# Reading a helical surface: a minibinder against a HIT domain-containing protein

A tryptophan sits on a helix of the target, within reach of a small helical binder. Large and flat, it offers a broad face for packing, and a binder can meet it with greasy side chains, with the carbon-rich stems of charged ones, or with both. The target is a HIT domain-containing protein from *Blastocystis*; the family takes its name from the histidine triad motif.

Target sequence: MASLCKYEMLVKNTLKLWNYTIAILSKMFSRCIQNAVSLSLMKGGGIRLMSSQAKTLFEKIADKTIPSSIIFEDDKCCAFRDVNPAAPVHFLVVPKKCDNLTQLRFMRDDQEELVGHLIHVASKLAIREGLENGYRIVVNDGKDALQSVFHLHVHVLGGKKCIWPPV

Starting binder, 83 residues: DDLSDEEIDRFFRENREEMREVFRRIRRVAEKRGIEAILKVVDHFLDSGNLSAESFEDIMELLWWKFGGDPEKLREFMEEVFQ

Modelled complex:
């Protein structure tokens, strides 16, 4: 009797904590989606609600705190495969540090050499990946370009004949 | 209304077992749908015990990237997690 009543109370309290946790997380999640969709994200907003001084997802991939399929690394940049490949070969080249370079439009004059290096690395890696017959480089800037991650990344796409017009 | 960053961090710290179950559910839904990139990252967080708000947002951003910034795909995914 007493141990059965204690068990029932424990189960009810566990369900109560779970429902509260889900309610809080659902609120956080809904705000994340609202922020990403409804607010104008023209200046590099995104899914995150927490402090903007935290490392970006791509910074965490580059410093290896998040596992990924890294294919190249030097002192300035990192390249890894896209999680949703749009072509038989699809990888990204990114600066290791975002340094406010959330979109191409925010590039500073002192970052021109860095961005040139990203393109140069992309071209070298494309050949290494077997794309000597051609590839396409894409940088998406802003909502109409469907930019979803606000850390500059250069797409390299190949391994099939591309289409024209490109959109 | 809006939770501060400190309140969110505290919520994750104080509810670690619930967070572990949320991360396990994310893993289960990702596995069911064949989203391999998410499995590796979620397992990384589960194995290290890093079940923070930052880790949760990393997973949200990975899913956002996987779904090409499609809010309905991400919402559908998380609705299944929260069921």
């Amino acid at each position: 009797m007493a141990s059965l009543c204690k068990y029932e109370m424990l189960v009810k309290n566990t369900l109560k904590l779970w429902n509260y946790t889900i309610a809080i997380l659902s609120k956080m999640f809904s705000r994340c989606i609202q922020n990403a969709v409804s607010l104008s994200l023209m200046k590099g907003g995104g899914i995150r609600l927490m402090s903007s001084q935290a490392k970006t997802l791509f910074e965490k991939i580059a410093d290896k705190t998040i596992p990924s399929s890294i294919i190249f690394e030097d002192d300035k940049c990192c390249a890894f495969r896209d999680v949703n490949p749009a072509a038989p070969v699809h990888f990204l080249v990114v600066p290791k540090k975002c340094d406010n370079l959330t979109q191409l439009r925010f590039m500073r004059d002192d970052q021109e050499e860095l961005v040139g290096h990203l393109i140069h690395v992309a071209s070298k890696l494309a050949i290494r990946e077997g794309l000597e017959n051609g590839y396409r480089i894409v940088v998406n800037d802003g909502k109409d370009a469907l930019q979803s991650v606000f850390h500059l990344h250069v797409h390299v796409l190949g391994g099939k004949k591309c289409i024209w017009p490109p959109v | 209304d809006d939770l501060s960053d400190e309140e969110i961090d505290r919520f994750f710290r104080e509810n670690r077992e619930e967070m572990r179950e949320v991360f396990r559910r994310i893993r289960r839904v990702a596995e069911k749908r064949g989203i391999e990139a998410i499995l590796k990252v979620v397992d990384h967080f589960l194995d290290s015990g890093n079940l923070s708000a930052e880790s949760f947002e990393d997973i949200m951003e990975l899913l956002w990237w996987k779904f090409g910034g499609d809010p309905e795909k991400l919402r559908e995914f998380m609705e299944e997690v929260f069921q």

The tryptophan is the target's Trp18. Around it the target's helices present a mostly nonpolar surface: Tyr20, Ile24, Leu25, Met28, Phe29 and Ile33. Charge lies at the edges, in Arg48 and Lys60. Further along, the target's Phe58, Ile61, Phe80, Leu92 and Val149 gather around one binder side chain, Trp65.

The binder answers with five helices. Its helices 1 and 2 cover much of the first surface, helix 3 reaches the loop at Thr65 to Pro67, and helix 4 runs through the middle with both acids and aromatics. Helix 5 touches Phe29 and its neighbors.

The structures and the outcomes below are both computed, and a laboratory test of binding could disagree with them. Each trial changes the best design so far, called the baseline.

## 1. p.Phe11Leu and p.Phe56Trp

Together, these two mutations are predicted to be neutral, so the baseline stays as it is. In the baseline, the binder's Phe11, on helix 1, packs against the target's Tyr20, Thr21, Ile24 and Leu25. Leu11 keeps no steady contact with the target. On helix 4, Phe56 rests against Leu25, while Trp56 only grazes Trp18 and Leu25. The binder also settles in a different pose, so this is not a like-for-like swap, and the contacts don't explain why so much lost packing costs so little.

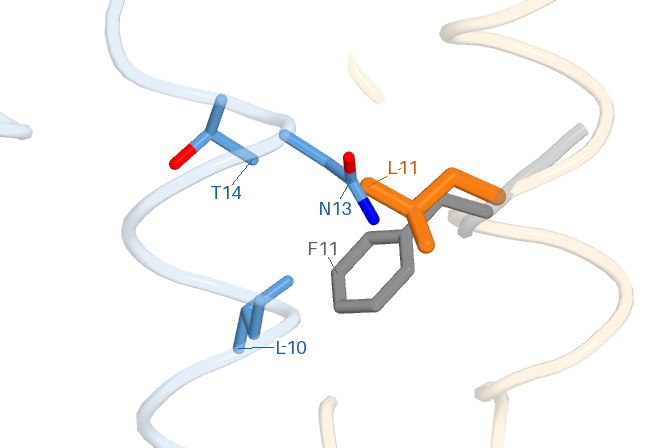
p.Phe11Leu near the target's Leu10, Asn13 and Thr14, with the old binder laid onto the new pose; the old side chain is gray, the new one orange and the target's residues blue. The close-ups each come from a single predicted structure, whose polar contacts are dashed; some don't hold up in repeat predictions, and the text doesn't count them.

## 2. p.Glu57Leu and p.Met78Phe

This pair is expected neither to help nor to hurt, and the baseline is kept. Glu57, on the binder's helix 4, forms a salt bridge with the target's Arg48, and its side chain hydrogen-bonds to the backbone of Leu49 and Met50. Leu57 gives all that up and packs on Leu49 and Gln53 instead. Phe78, on helix 5, still touches Phe29, as Met78 did. The new nonpolar contacts may offset the lost charge pairing.

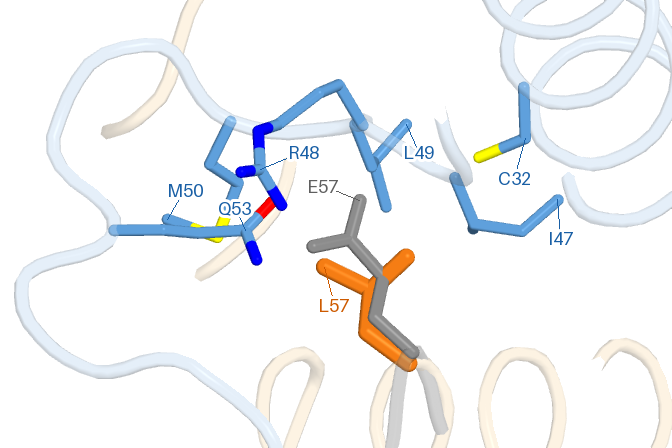
p.Glu57Leu beside the target's Cys32, Ile47, Arg48, Leu49, Met50 and Gln53.

## 3. p.Glu61Trp and p.Trp65Tyr

The combination is predicted to be harmful, and the baseline doesn't change. Both positions are on the binder's helix 4. Trp65 packs among the target's Phe58, Ile61, Phe80, Asp82, Val83, Leu92 and Val149, with a hydrogen bond to Asp82. Tyr65 keeps that hydrogen bond but loses Ile61, Phe80 and Leu92, probably because its side chain is smaller. Meanwhile, Trp61 gives up the salt bridge that Glu61 makes with Arg48, and touches Ala36 and Leu57. The trial can't say which change does the damage.

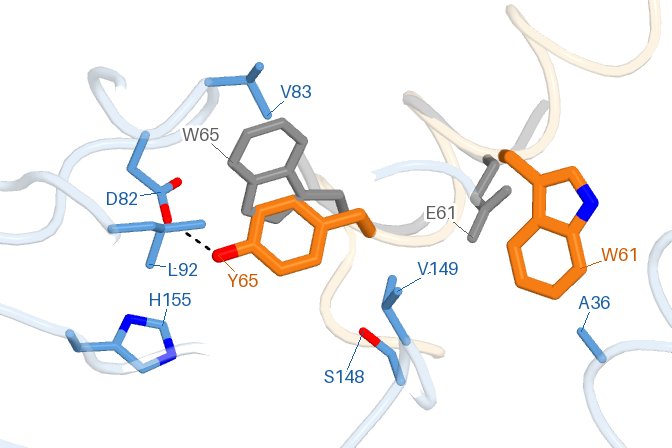
p.Trp65Tyr and p.Glu61Trp with the target's Ala36, Asp82, Val83, Leu92, Ser148, Val149 and His155.

## 4. p.Asp5Phe and p.Asp58Gln

Here the baseline survives easily: the pair is expected to hurt badly. The binder's Asp58, on helix 4, bridges to both Arg48 and Lys60 of the target. Gln58 still lies against Lys60 and Ile66 but, being uncharged, can't form either salt bridge, which may be part of the cost. On helix 1, Phe5 packs on Met50 and Ser51, losing Asp5's side-chain hydrogen bond to the backbone of Ser51. The pose shifts too, and the binder's helix 3 loses contacts with Thr65, Ile66 and Pro67.

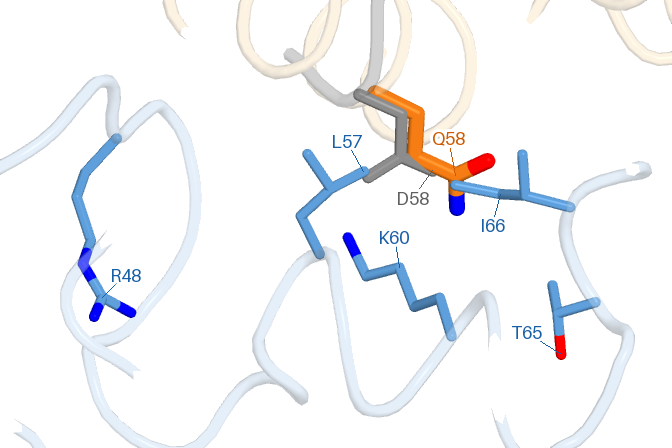
p.Asp58Gln near the target's Arg48, Leu57, Lys60, Thr65 and Ile66.

## 5. p.Asp5Thr and p.Glu57Trp

Predicted to be harmless but no improvement, these mutations leave the baseline in place. Thr5 makes only slight contact with the target's Met50, and the hydrogen bond from Asp5 to the backbone of Ser51 is gone. Trp57 swaps the salt bridge with Arg48 for packing on Cys32 and Met50. The binder's Asp58 and Glu61 also lose their bridges to Arg48, so all three of the baseline's salt bridges there disappear. As with Leu57, added nonpolar packing may make up for the lost charge pairing.

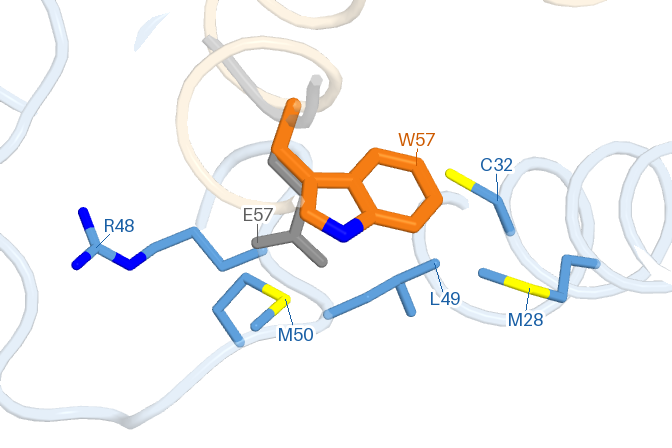
p.Glu57Trp beside the target's Met28, Cys32, Arg48, Leu49 and Met50.

## 6. p.Lys40Ile and p.Phe82Gln

The prediction is again neutral, and the baseline is unchanged. On the binder's helix 3, Lys40 has only light contact with the target's Pro67 and Ser68; Ile40 packs on Pro67. Near the binder's end, Phe82 rests on Ile22 and Leu25. Gln82 keeps Ile22, loses Leu25 and gains a hydrogen bond to Ser26. That polar contact may compensate for the lost aromatic packing.

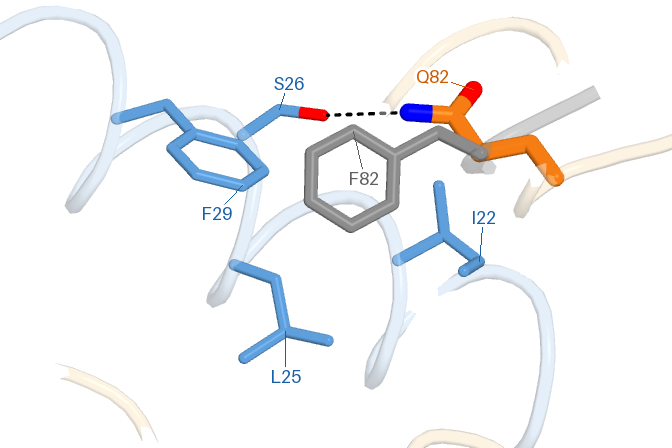
p.Phe82Gln near the target's Ile22, Leu25, Ser26 and Phe29.

## 7. p.Phe11Thr, p.Met19Trp and p.Lys40Val

This trio is predicted to be harmful, so the baseline remains. Thr11 holds on to the target's Tyr20 but not to Thr21, Ile24 or Leu25. On helix 2, Met19 packs on Leu25, whereas Trp19 merely brushes Thr21. Val40 does gain packing on Pro67. The pose shifts, and the binder's Phe12 also lets go of Leu25. Small, partly polar Thr11 likely covers this greasy patch poorly, though the trial doesn't isolate it.

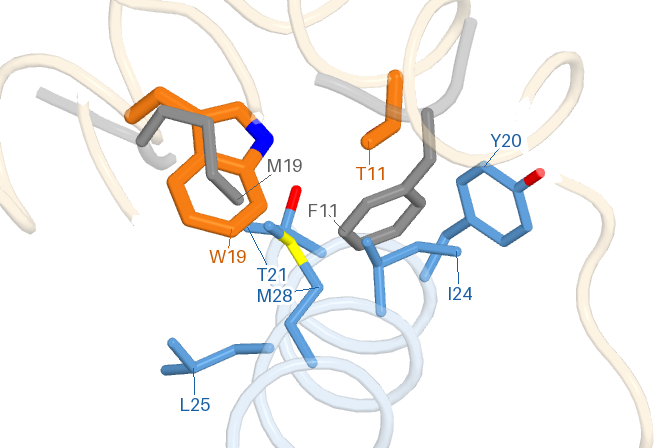
p.Phe11Thr and p.Met19Trp with the target's Tyr20, Thr21, Ile24, Leu25 and Met28.

## 8. p.Ile8Phe, p.Lys40Tyr and p.Leu74Trp

These three are expected to hurt a great deal, and the baseline carries on. Ile8, on the binder's helix 1, packs on the target's Met28 and Met50; Phe8 ends up against Leu41 and Gly45. On helix 5, Leu74 touches Phe29 and Ile33, while Trp74 lands on Leu17, Tyr20 and Thr21. Tyr40 makes only faint contact with Pro67. Three added aromatic rings may be too bulky for the original arrangement, since the binder shifts to a new pose.

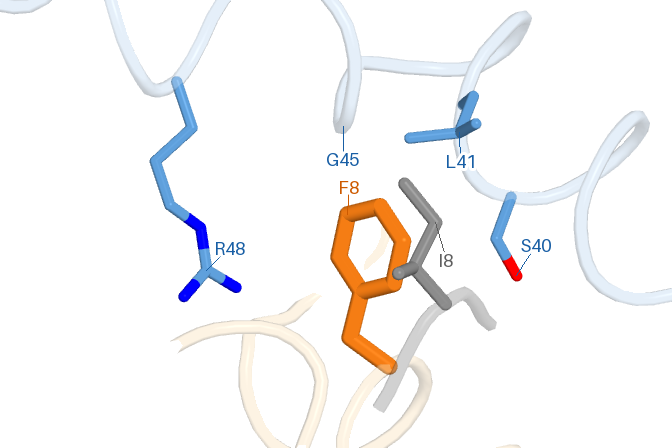
p.Ile8Phe near the target's Ser40, Leu41, Gly45 and Arg48, with the old binder laid onto the new pose.

## 9. p.Glu61Gln and p.Leu74Ala

This pair is predicted to be helpful, and both mutations are carried forward in a new baseline. Gln61 gives up Glu61's salt bridge with the target's Arg48 and its packing on Ile47, keeping a light touch on Leu57. Ala74 still meets Phe29 but no longer reaches Ile33. Elsewhere, the binder's Phe11 and Glu18 gain Leu17, and Met60 gains Cys32, but Glu57 loses its bridge to Arg48. The direct contacts are, if anything, thinner at the mutated positions, and they don't explain the gain.

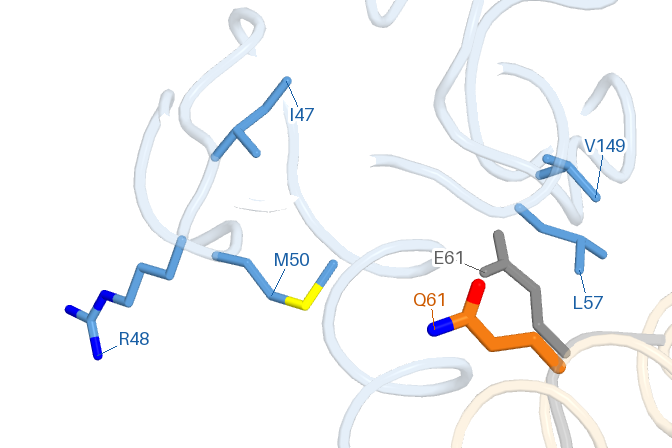
p.Glu61Gln beside the target's Ile47, Arg48, Met50, Leu57 and Val149.

## 10. p.Met60Leu, p.Trp64Leu and p.Lys66Tyr

Made on top of Gln61 and Ala74, these three mutations are expected to help, and all of them join the baseline. They sit along the binder's helix 4. Met60 packs on the target's Phe29 and Cys32; Leu60 adds Met28. Trp64 touches Ile33, Ala36, Val37 and Ser148, while the smaller Leu64 covers just Cys32 and Ile33. Tyr66 loses the side-chain hydrogen bond that Lys66 makes to the backbone of Val83, but packs on Val83 and Asn84 and keeps the backbone hydrogen bond to Asn84. Glu57 also regains its salt bridge with Arg48. Leu60's nonpolar packing may contribute, but no single mutation can claim the gain.

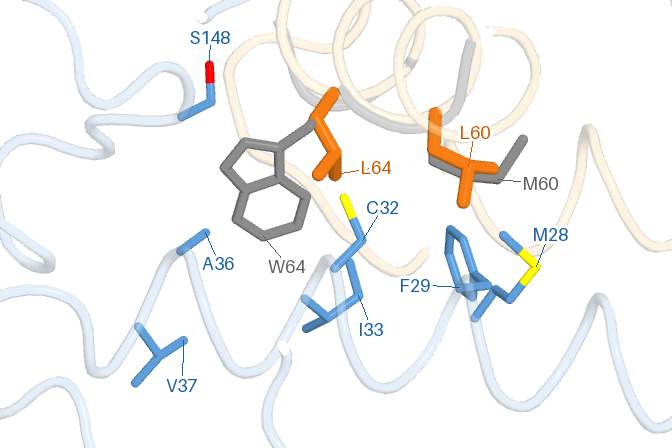
p.Trp64Leu and p.Met60Leu with the target's Met28, Phe29, Cys32, Ile33, Ala36, Val37 and Ser148.

## 11. p.Asp5Ile and p.Tyr66Trp

The new baseline holds, because this pair is predicted to be harmful. In it, the binder's Asp5 forms a salt bridge with the target's Arg48. Ile5 packs on Met50 instead and has no charge to offer Arg48, a plausible source of the loss. Trp66 keeps every listed contact of Tyr66, with Val83 and Asn84, so the contacts reveal no penalty there.

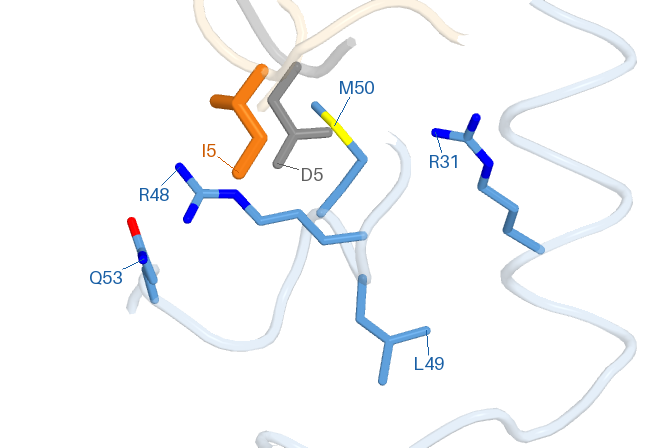
p.Asp5Ile near the target's Arg31, Arg48, Leu49, Met50 and Gln53.

## 12. p.Arg25Gln, p.Glu54Met and p.Tyr66Phe

A large loss is predicted for this trio, and the baseline stands. Glu54, on the binder's helix 4, forms a salt bridge with the target's Lys60; Met54 can't, and only skims Ile66. Gln25, on helix 2, has a weaker hold on Trp18 than Arg25 had, and the neighboring Val22 loses Trp18 as well. Phe66 retains Tyr66's contacts with Val83 and Asn84. The missing negative charge opposite Lys60 may matter most, but the three changes are not separated.

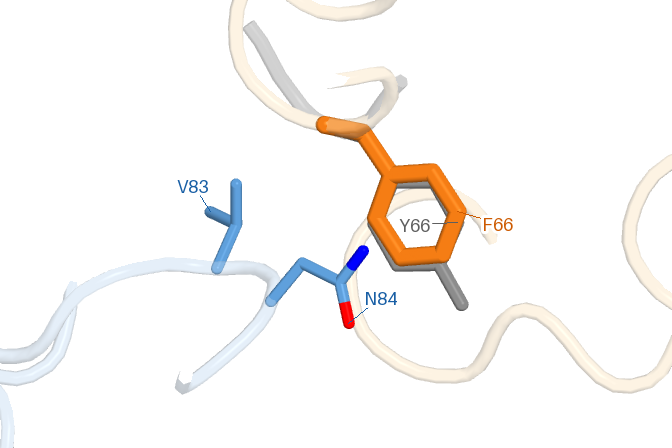
p.Tyr66Phe beside the target's Val83 and Asn84.

## 13. p.Asp1Pro, p.Pro71Thr and p.Arg75Gln

No real change is expected from these three, and the baseline is retained. Asp1, at the binder's start, barely meets the target's Lys27, whereas Pro1 packs on Tyr20 and Ala23. On helix 5, Thr71 keeps Ile33 and Gln75 keeps Phe29. Nearby, Leu60 loses Met28 and Leu64 loses Ile33. The new packing at Pro1 may balance those small losses.

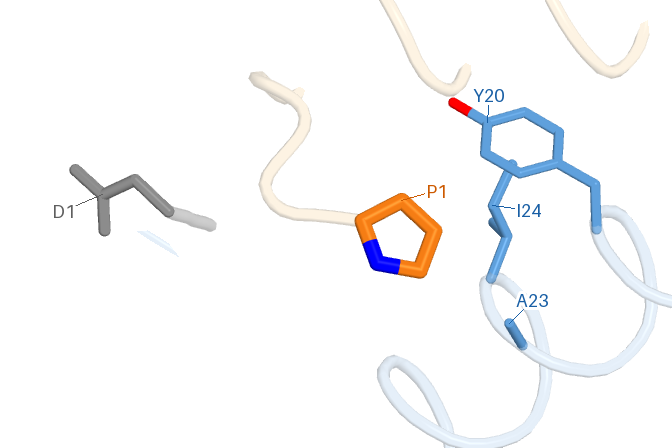
p.Asp1Pro near the target's Tyr20, Ala23 and Ile24, with the old binder laid onto the new pose.

## 14. p.Phe56Lys and p.Ala74Met

The pair is predicted to be harmful, leaving the baseline as it was. Phe56 packs on the target's Leu25 and Met28; Lys56 lies against Phe29 and Cys32. Met74 exchanges Ala74's contact with Phe29 for one with Ile33. The pose shifts, and contacts from the binder's Leu3 to Ile24, Asp5 to Arg48 and Phe11 to Tyr20 are lost. A charged lysine is probably a poor match for this nonpolar surface, though Met74 may share the blame.

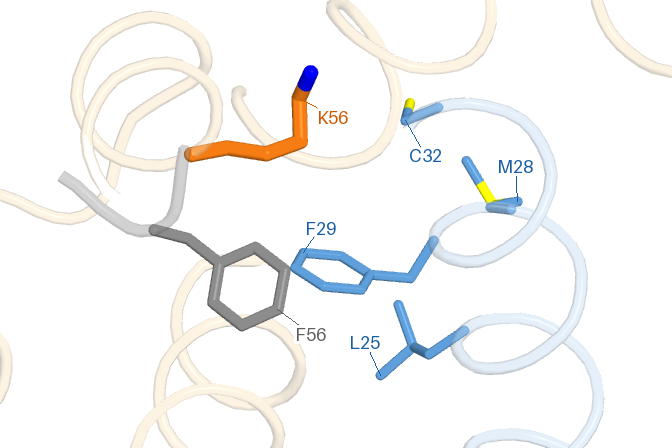
p.Phe56Lys with the target's Leu25, Met28, Phe29 and Cys32.

## 15. p.Val22Ile and p.His44Leu

These mutations are predicted to be harmless, without improving on the baseline. Ile22, on the binder's helix 2, packs on the target's Trp18 and Leu25 just as Val22 does, as might be expected of two similar nonpolar side chains. On helix 3, Leu44 loses His44's side-chain hydrogen bond to the backbone of Thr65 and has only loose contact with Thr65 and Pro67.

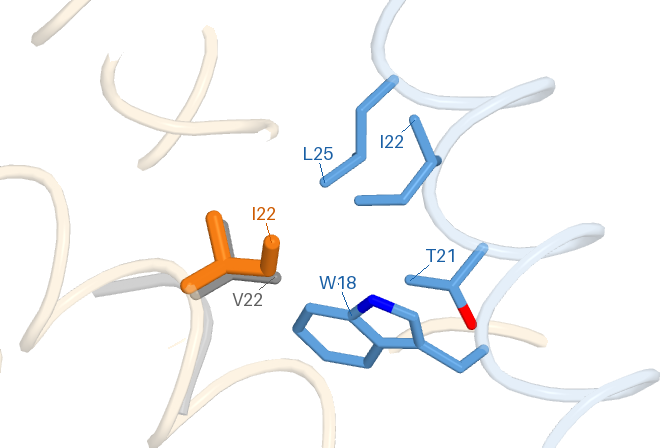
p.Val22Ile beside the target's Trp18, Thr21, Ile22 and Leu25.

## 16. p.Lys40Arg and p.Glu57Asn

The predicted effect is neutral, and the baseline is not replaced. Arg40 packs on the target's Pro67 as Lys40 does, in keeping with their shared positive charge and long side chains. Asn57 loses Glu57's salt bridge with Arg48 and its packing on Met28, touching Met50 instead. The binder's Asp5 also stops packing on Arg48. The contacts don't show what makes up for these losses.

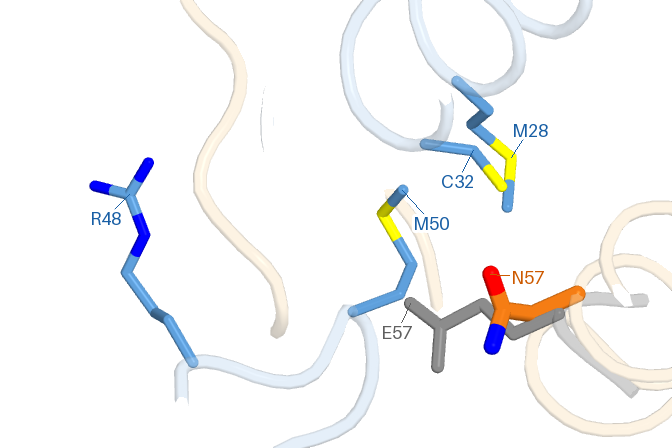
p.Glu57Asn near the target's Met28, Cys32, Arg48 and Met50.

## The best design

The best design is the baseline set in trial 10. It carries p.Met60Leu, p.Glu61Gln, p.Trp64Leu, p.Lys66Tyr and p.Leu74Ala, and is predicted to be far better than the start.

Final binder: DDLSDEEIDRFFRENREEMREVFRRIRRVAEKRGIEAILKVVDHFLDSGNLSAESFEDILQLLLWYFGGDPEKAREFMEEVFQ

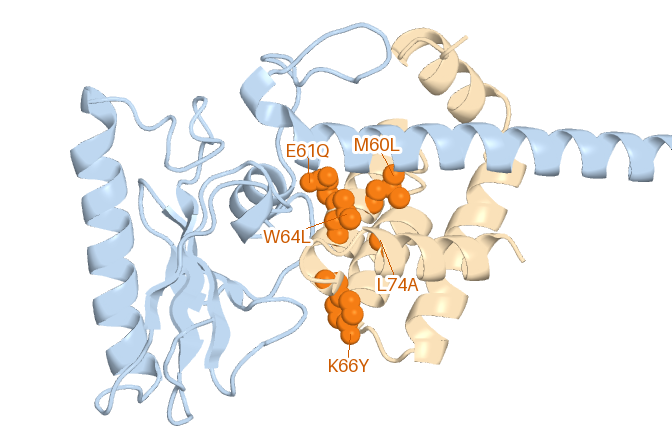
The whole final complex, with the target in pale blue, the binder in pale orange and the side chains that differ from the start as orange spheres.

## What this target wants from a binder

The predictions favor a nonpolar center with negative charge at chosen edges. Binder residues 11 and 56 face the target's greasy helices. Leucine at 11 and tryptophan at 56 are tolerated together, while threonine at 11 and lysine at 56 each appear in a losing combination. Leucines at 60 and 64 belong to a winning set, so large aromatics aren't needed everywhere.

Trp65 has the richest set of contacts and is best kept: its one replacement, tyrosine, loses packing in a harmful pair. Tyrosine is favored at 66, although the contacts don't show why tryptophan and phenylalanine there come with losses.

For charge, the predictions favor keeping Glu54 and Asp58 opposite the target's Lys60; losing either coincides with a large predicted loss, always alongside other mutations. Arg48 is less demanding. Position 57 accepts leucine, tryptophan or asparagine, and glutamine at 61 is part of a gain. Aspartate is the safer choice at 5, where threonine is tolerated but phenylalanine and isoleucine appear in losing pairs.

Size needs care on helix 5. Alanine at 74 belongs to a helpful pair, while tryptophan and methionine there accompany losses. Positions 22, 44, 71, 75 and 82 look more forgiving, at least for the changes tried. What to avoid, then, is bulk at 74, positive charge at 56, and the loss of acids facing Lys60.